A binder for this site on a beta/gamma crystallin domain-containing protein from Streptomyces faces a mixed chemical problem: an exposed strand offers backbone hydrogen bonds, while the surface around it combines aromatic rings and prolines with charges of both signs. The structures and binding outcomes described here are all computed, and none is measured.

Target sequence: MTSAALLTSLSLGATSASAINGVDCGPAEFLKLQVHDGAWGFEWCFANAGEYPFATILWATKIETGNNRVQWFGDGRWQPAQPIEKWTTFTWPNYPGGVRIDRIRIL

Starting 90-residue minibinder: MKELIRAMKNILKAAVEEYKKYEDYEKPKVILAKDKDGKYVIKIRDDEKGGQQIFKLKSEKEAREVYNILKNDEKVKSLGVDFEKEVEDN

This is the structural model for those sequences.
């Protein structure tokens, strides 16, 4: 058994309980953030349950949940209190430049 | 449709509970609207920065039905949330 893909199909290290991780954007089922660092905007996609802390200051303008229930951490709290539902879009109409986001969580 | 409405009610209840805790939170509201592609959506405002969760519906009929079910629900009415339309009445 060589291929990491096949070898790890049972692998305990590949369990989704271990951590949220970045993935290529494309599939609609993934959590997708629209963020920017200053003038540089990009998409960042995630799969699997867990918390992902951002190492730099990011501003989020949109969250698309895909097949995930999601909270974002900003202003010292996880928000919203009732997690964002699967297959919805979350935005901040009063803040077109976005909100500072420190962490993202898939539940 | 029952599960969608239940989820929206839970969101509204939680949003009202947060609004009661903090003076700087915006009052929750439910908005019937169309997106830029002409699809009918329900928007729920639910945090202090005016964040909103957007639900796309299958049709205008479904969107108006969901909106009216929420607006007329006794438990939702007791929450005191605002209801707005960004589309014409039919």
């Amino acid at each position: 058994m060589t291929s990491a893909a096949l070898l790890t199909s049972l692998s305990l290290g590949a369990t989704s309980a271990s951590a949220i991780n970045g993935v290529d954007c494309g599939p609609a089922e993934f959590l997708k953030l629209q963020v920017h660092d200053g003038a540089w905007g990009f998409e960042w996609c995630f799969a699997n349950a867990g918390e992902y802390p951002f190492a730099t200051i990011l501003w989020a303008t949109k969250i698309e949940t895909g097949n995930n229930r999601v909270q974002w951490f900003g202003d010292g709290r996880w928000q919203p209190a009732q997690p964002i539902e699967k297959w919805t879009t979350f935005t901040w109409p009063n803040y077109p430049g976005g909100v500072r986001i420190d962490r993202i969580r898939i539940l | 449709m029952k599960e969608l409405i239940r989820a929206m009610k839970n969101i509204l209840k939680a949003a009202v509970e947060e609004y009661k805790k903090y003076e700087d939170y915006e009052k929750p509201k439910v908005i019937l609207a169309k997106d830029k592609d002409g699809k009918y959506v329900i928007k729920i405002r639910d945090d202090e920065k005016g964040g909103q969760q957007i639900f796309k519906l299958k049709s205008e009929k479904e969107a108006r039905e969901v909106y009216n079910i929420l607006k007329n629900d006794e438990k939702v009415k007791s929450l005191g949330v605002d209801f707005e339309k960004e589309v014409e009445d039919n």

In the starting model, the binder's third strand pairs with target Thr89 and Thr91, its first helix lies against target Ala81, Gln82 and Glu85, and its loops reach target Asp75, Arg77 and Asn94. Below, residues numbered under 60 are the binder's and higher ones are the target's, unless marked otherwise. Each mutant is built from and compared with the running best, initially the starting design.

Changing glycine 51 to tyrosine and phenylalanine 55 to arginine is predicted to weaken binding greatly. Both sit in the third strand, where Gly51 grazes target Phe90, Thr91 and Trp92, and Phe55 rests against Glu85 and Thr88. The mutant cannot be placed reliably, so any pairing of arginine with Glu85 remains speculative.

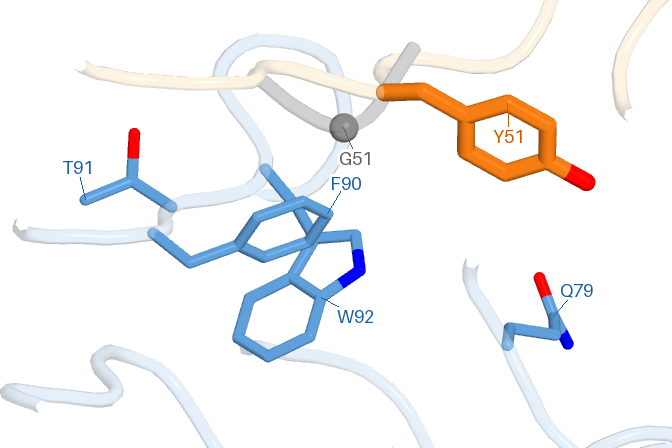
Glycine 51 to tyrosine, overlaid on the earlier pose near target Phe90 and Trp92, with the old side chain gray, the new one orange and target residues blue. The close-ups each come from a single predicted structure, whose polar contacts are dashed; the text follows the consensus of the predictions, so the two can differ.

With arginine 45 to glutamine in the second strand, glycine 51 to serine and glutamine 52 to phenylalanine, the design ranks far lower. Originally Arg45 and Gln52 both touch target Pro93, and Gln52 hydrogen-bonds to Thr91 through backbone and side chain. Phenylalanine cannot make the side-chain bond, but no trustworthy complex emerges to single out a cause.

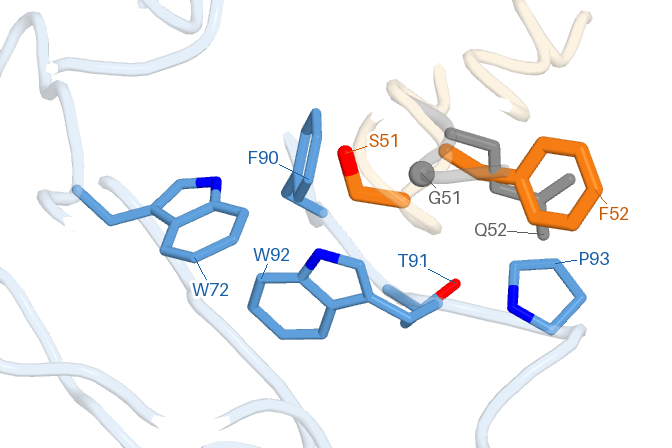
Glutamine 52 to phenylalanine and glycine 51 to serine, overlaid on the earlier pose beside target Thr91 and Pro93.

Combining arginine 45 to lysine, glutamine 52 to leucine and isoleucine 54 to methionine leaves the ranking about level. Lys45 lets go of target Pro93, and Leu52 lacks the side-chain bond to Thr91. Yet Leu52 and Met54 preserve the backbone pairing and the contacts with Pro93 and Thr89, suggesting that these strand positions accept some variety.

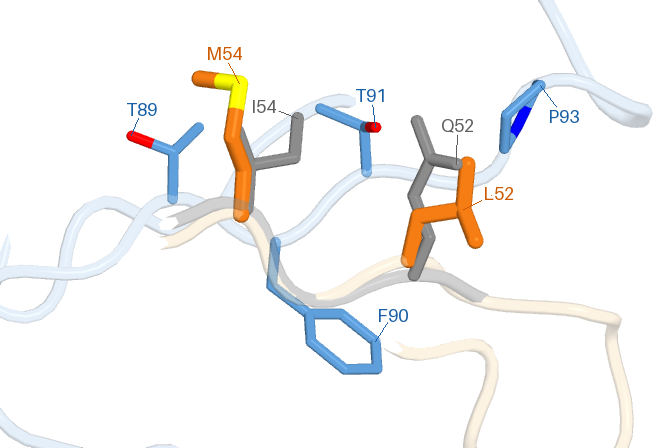
Glutamine 52 to leucine and isoleucine 54 to methionine, opposite target Thr89, Thr91 and Pro93.

Glycine 50 to leucine with phenylalanine 55 to aspartate is predicted to diminish binding sharply. Gly50, in the third strand, skims target Thr91 through Asn94. The mutant's placement is uncertain, but leucine may crowd that stretch, and aspartate would replace a ring with a negative charge beside Glu85.

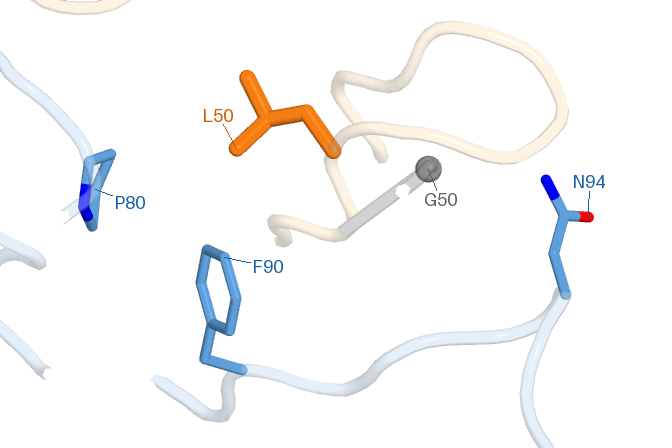
Glycine 50 to leucine, overlaid on the earlier pose near target Pro80, Phe90 and Asn94.

A mutant carrying glutamate 18 to phenylalanine and phenylalanine 55 to leucine ranks far lower. The original side chains meet target Ala81, from the first helix, and Glu85 and Thr88, from the strand. No dependable binding mode remains. Leucine may cover less surface than the ring, though the helix change could also be responsible.

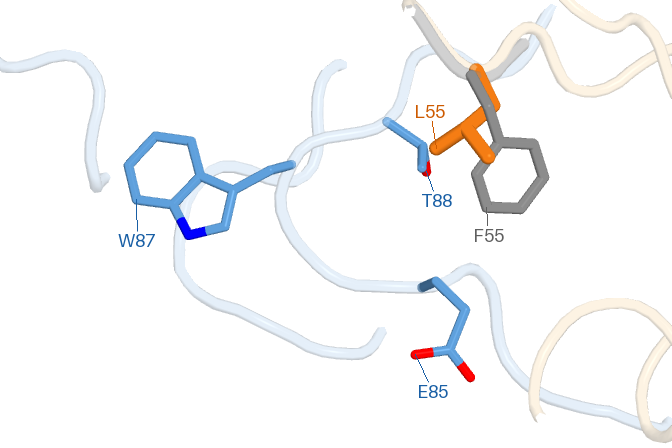
Phenylalanine 55 to leucine, overlaid on the earlier pose by target Glu85, Trp87 and Thr88.

Together, glycine 51 to leucine and glutamine 53 to tyrosine are predicted to weaken binding markedly. Gln53, in the third strand, fits against target Ile84, Thr88 and Phe90 and hydrogen-bonds to Thr88 and the Glu85 backbone. Both replacements touch Phe90, but those bonds vanish and the binder shifts, losing its loop bonds from Tyr25 to Arg77 and Glu26 to Asn94.

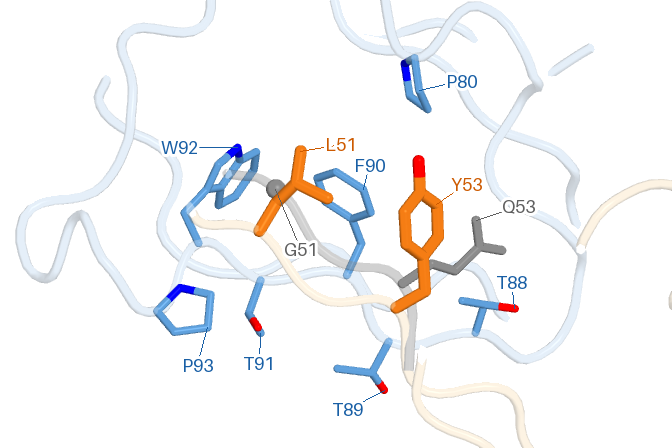
Glutamine 53 to tyrosine and glycine 51 to leucine, near target Pro80, Thr88 and Phe90.

The pairing of glutamine 52 to phenylalanine with glutamine 53 to methionine ranks far lower. It removes both amides that bond to the target, at Thr91, Thr88 and Glu85. Methionine resembles glutamine in length, so lost polarity is a plausible cause, although the model is too uncertain to confirm it.

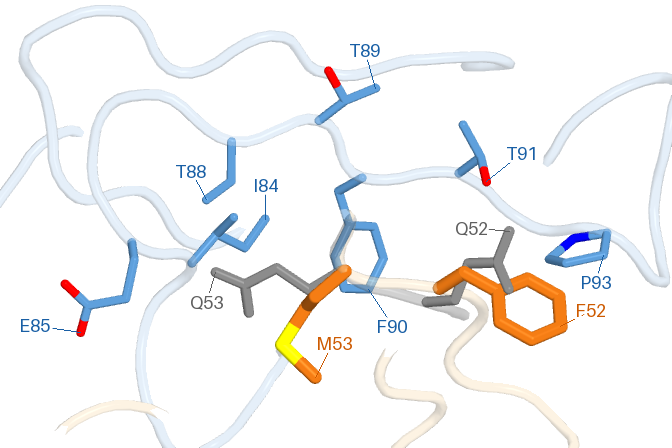
Glutamine 53 to methionine and glutamine 52 to phenylalanine, overlaid on the earlier pose along target Thr88 to Thr91.

Isoleucine 11 to valine in the first helix, arginine 45 to glutamine and phenylalanine 55 to valine are predicted to diminish binding greatly. Each shortens a contacting side chain, facing target Gln82, Pro93, and Glu85 with Thr88, respectively. No credible arrangement results, as with the earlier replacements of Phe55.

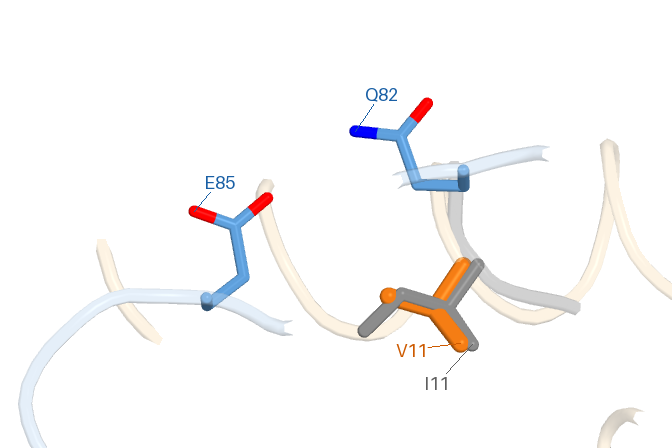
Isoleucine 11 to valine, near target Gln82 and Glu85.

Lysine 49 to glutamate with isoleucine 54 to threonine leaves predicted binding essentially unchanged. The loop residue Lys49 forms a salt bridge with target Asp75 and touches Tyr95 and Val99, whereas glutamate merely brings a like charge near Asp75. Thr54 keeps only the backbone bond to Thr89. The salt bridge therefore appears dispensable.

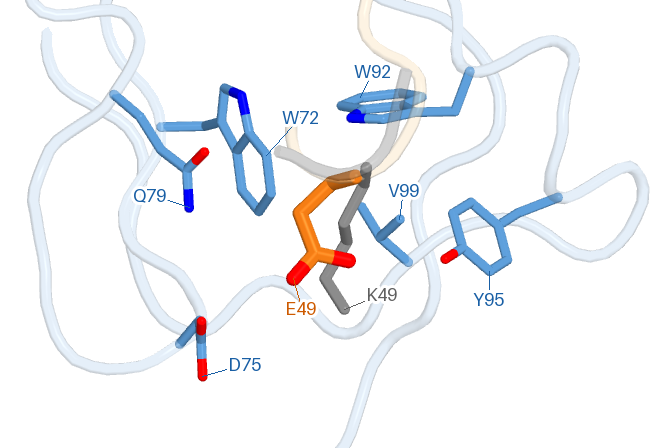
Lysine 49 to glutamate, near target Asp75, Tyr95 and Val99.

With glutamate 48 to leucine and lysine 49 to aspartate, the design ranks about the same. In this loop, Leu48 gives up a salt bridge to target Arg77 and an unfavorable approach to Asp75. Asp49 abandons Asp75 and takes over the Arg77 bridge, which may compensate.

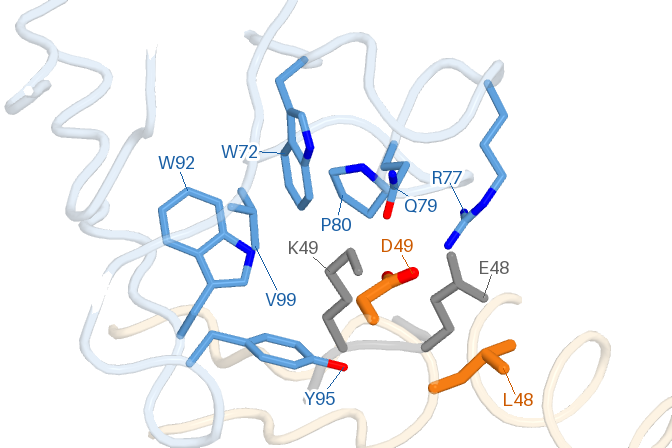
Lysine 49 to aspartate and glutamate 48 to leucine, near target Arg77 and Trp92.

Changing lysine 49 to tyrosine and glutamine 53 to valine is predicted to weaken binding severely. No convincing complex forms. Since position 49 has tolerated charge reversal, suspicion falls on valine, which cannot reproduce the Gln53 bonds to target Glu85 and Thr88, though tyrosine's bulk may contribute.

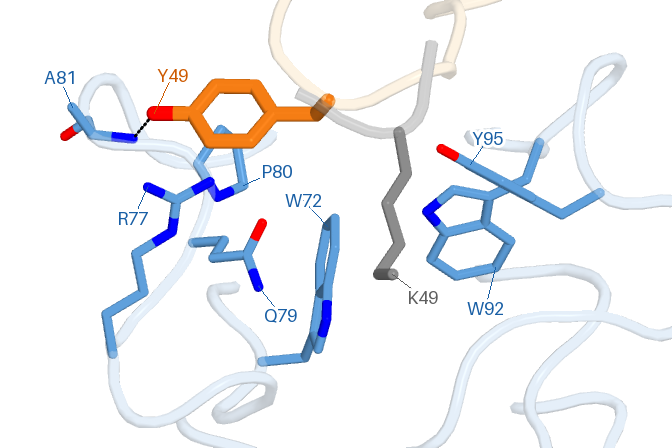
Lysine 49 to tyrosine, near target Arg77, Trp92 and Tyr95.

The mutant with glutamate 26 to tyrosine, aspartate 47 to methionine and glycine 51 to tryptophan ranks lower. Among the loop residues, Tyr26 drops the bond to target Asn94, and Met47, like the aspartate, makes only glancing contact. Trp51 finds room against Pro80, Phe90 and Trp92, but Glu18, Tyr25 and Arg45 lose contacts, perhaps outweighing that gain.

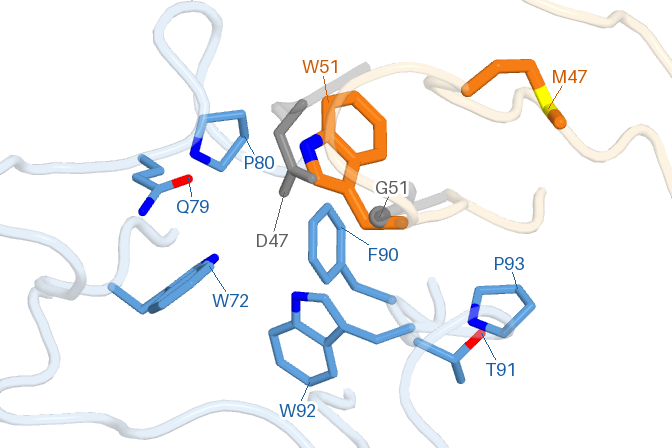
Glycine 51 to tryptophan and aspartate 47 to methionine, near target Pro80, Phe90 and Trp92.

Asparagine 10 to serine in the first helix, aspartate 47 to tryptophan and glycine 51 to threonine together rank far lower. Position 10 still only brushes target Gln82, the Trp47 backbone bonds to Asn94, and Thr51 meets Phe90. The binder shifts much as it does with Leu51, suggesting that side chains here can disturb its seating.

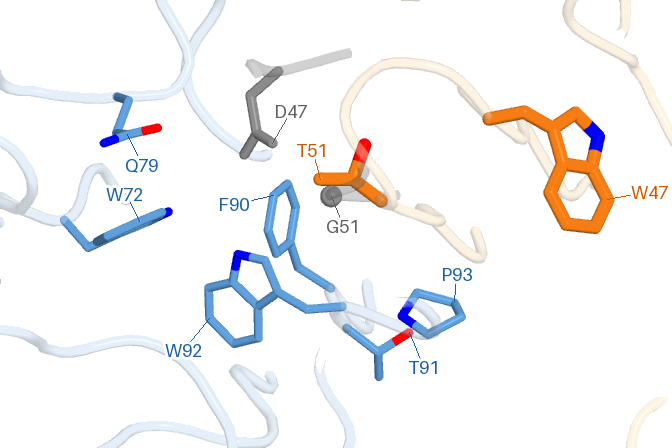
Glycine 51 to threonine and aspartate 47 to tryptophan, near target Trp72, Phe90 and Trp92.

Alanine 7 to lysine and alanine 14 to valine, both in the first helix, are predicted to strengthen binding. Lys7 retains alanine's contact with target Glu85 and adds a salt bridge to it, while Val14 reaches Ala81 as well as Gln82. Asn10 gains a bond to Gln82 as Ile11 loses touch with it. Either change could account for the gain, and both are carried forward in the new running best.

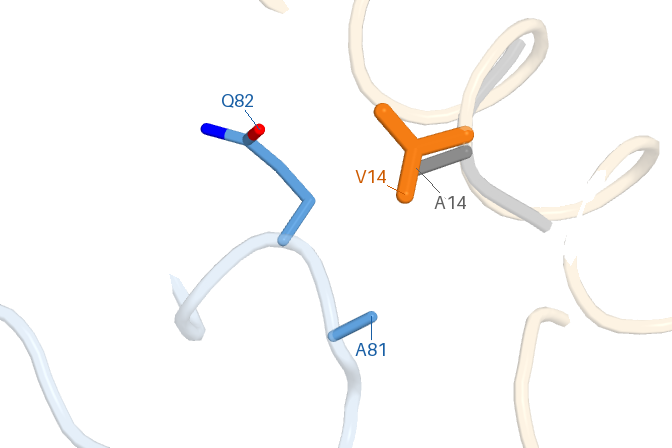
Alanine 14 to valine, beside target Ala81 and Gln82.

Lysine 36 to glutamate with glutamine 52 to glutamate has no clear effect on the ranking. Loop position 36 makes no lasting target contact in either form. Glu52 loses the side-chain bond to Thr91 but, like Leu52, keeps the backbone bond and Pro93 contact, which seem to matter more.

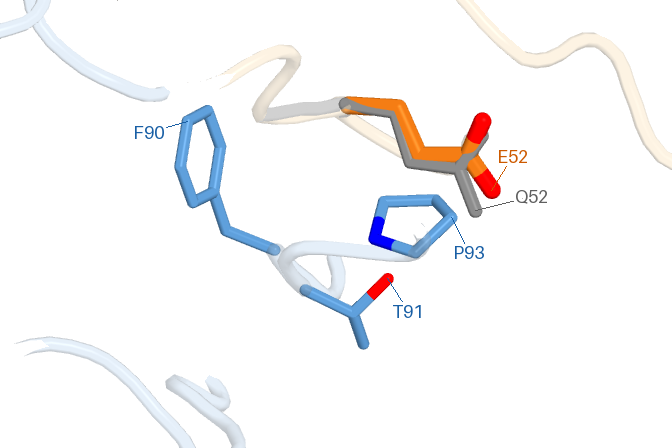
Glutamine 52 to glutamate, beside target Thr91 and Pro93.

Lysine 49 to glycine and glutamine 53 to arginine are predicted to diminish binding greatly. Gly49 trades lysine's contacts for backbone bonds to target Gln79 and Trp92. Arg53 bonds to the Gln82 and Pro83 backbone and forms a salt bridge with Glu85, but lacks glutamine's bonds to Thr88 and the Glu85 backbone. Lys7 loses Glu85, so the two positive side chains may compete.

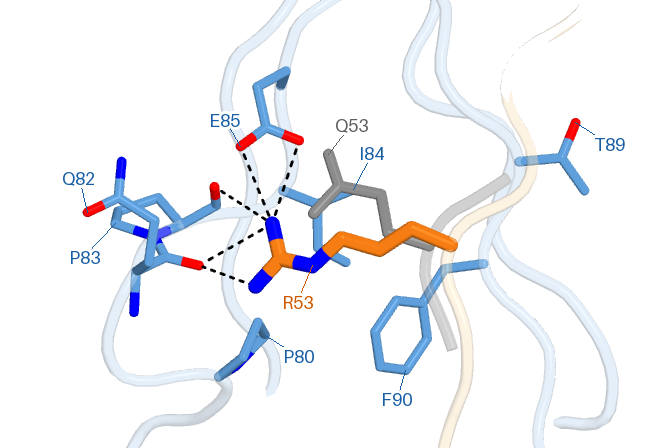
Glutamine 53 to arginine, near target Gln82, Pro83 and Glu85.

Valine 14 to alanine, lysine 49 to leucine and the binder's serine 78 to lysine are predicted to boost binding. The restored Ala14 only grazes target Gln82, and binder position 78, in the third helix, stays clear of the target. Leu49 exchanges Asp75, Tyr95 and Val99 for Gln79, Pro80 and Phe90, a largely nonpolar patch suited to it, while Asp47 and Gly50 gain bonds to Asn94. Leucine is the likeliest cause, though it is not tested alone. All three changes are kept.

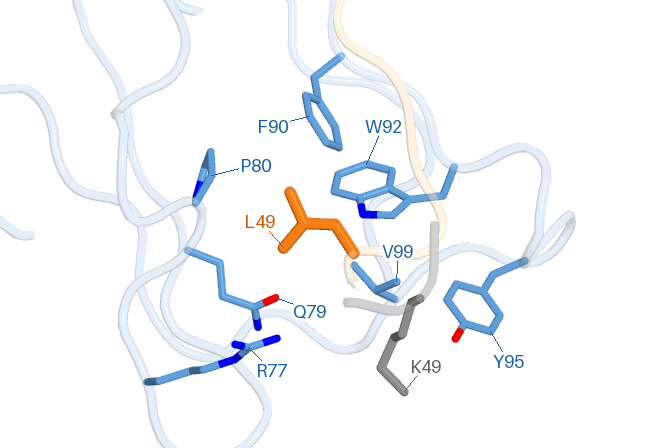
Lysine 49 to leucine, near target Gln79, Pro80 and Phe90.

This mutant is the best overall, ranking far above the start with a confidently predicted interface. It differs from the start by binder Lys7, Leu49 and Lys78.

Final sequence: MKELIRKMKNILKAAVEEYKKYEDYEKPKVILAKDKDGKYVIKIRDDELGGQQIFKLKSEKEAREVYNILKNDEKVKKLGVDFEKEVEDN

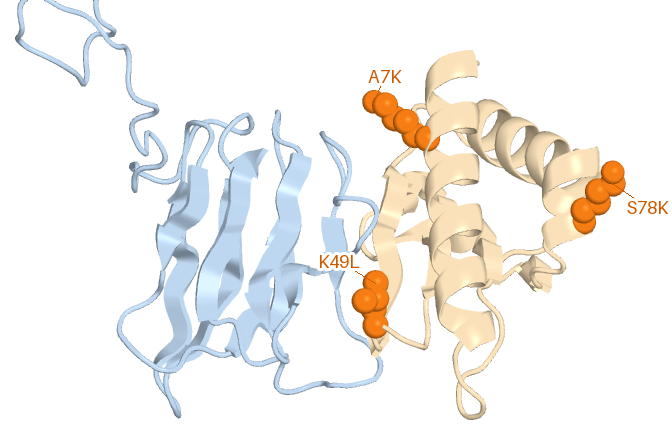
The final complex, with the target pale blue, the binder pale orange and side chains that differ from the start as orange spheres.

For this target, the predictions favor a binder strand paired with Thr89 and Thr91 through positions 54 and 52, where several side chains serve. They favor glutamine at 53, bonding to Thr88 and the Glu85 backbone, phenylalanine at 55, and glycine at 50 and 51. Around that core, they favor lysine at 7 facing Glu85, leucine at 49 against Pro80 and Phe90, and bonds from Arg45, Asp47 and Gly50 to Asn94. An acidic residue at 48 or 49 can pair with Arg77, while a salt bridge to Asp75 appears unnecessary.

The changes to avoid are phenylalanine at 52 and replacements of Gly50, Gly51, Gln53 or Phe55. Every mutant carrying one ranks lower, although each also carries other changes, and the evidence at position 50 rests on a single mutant.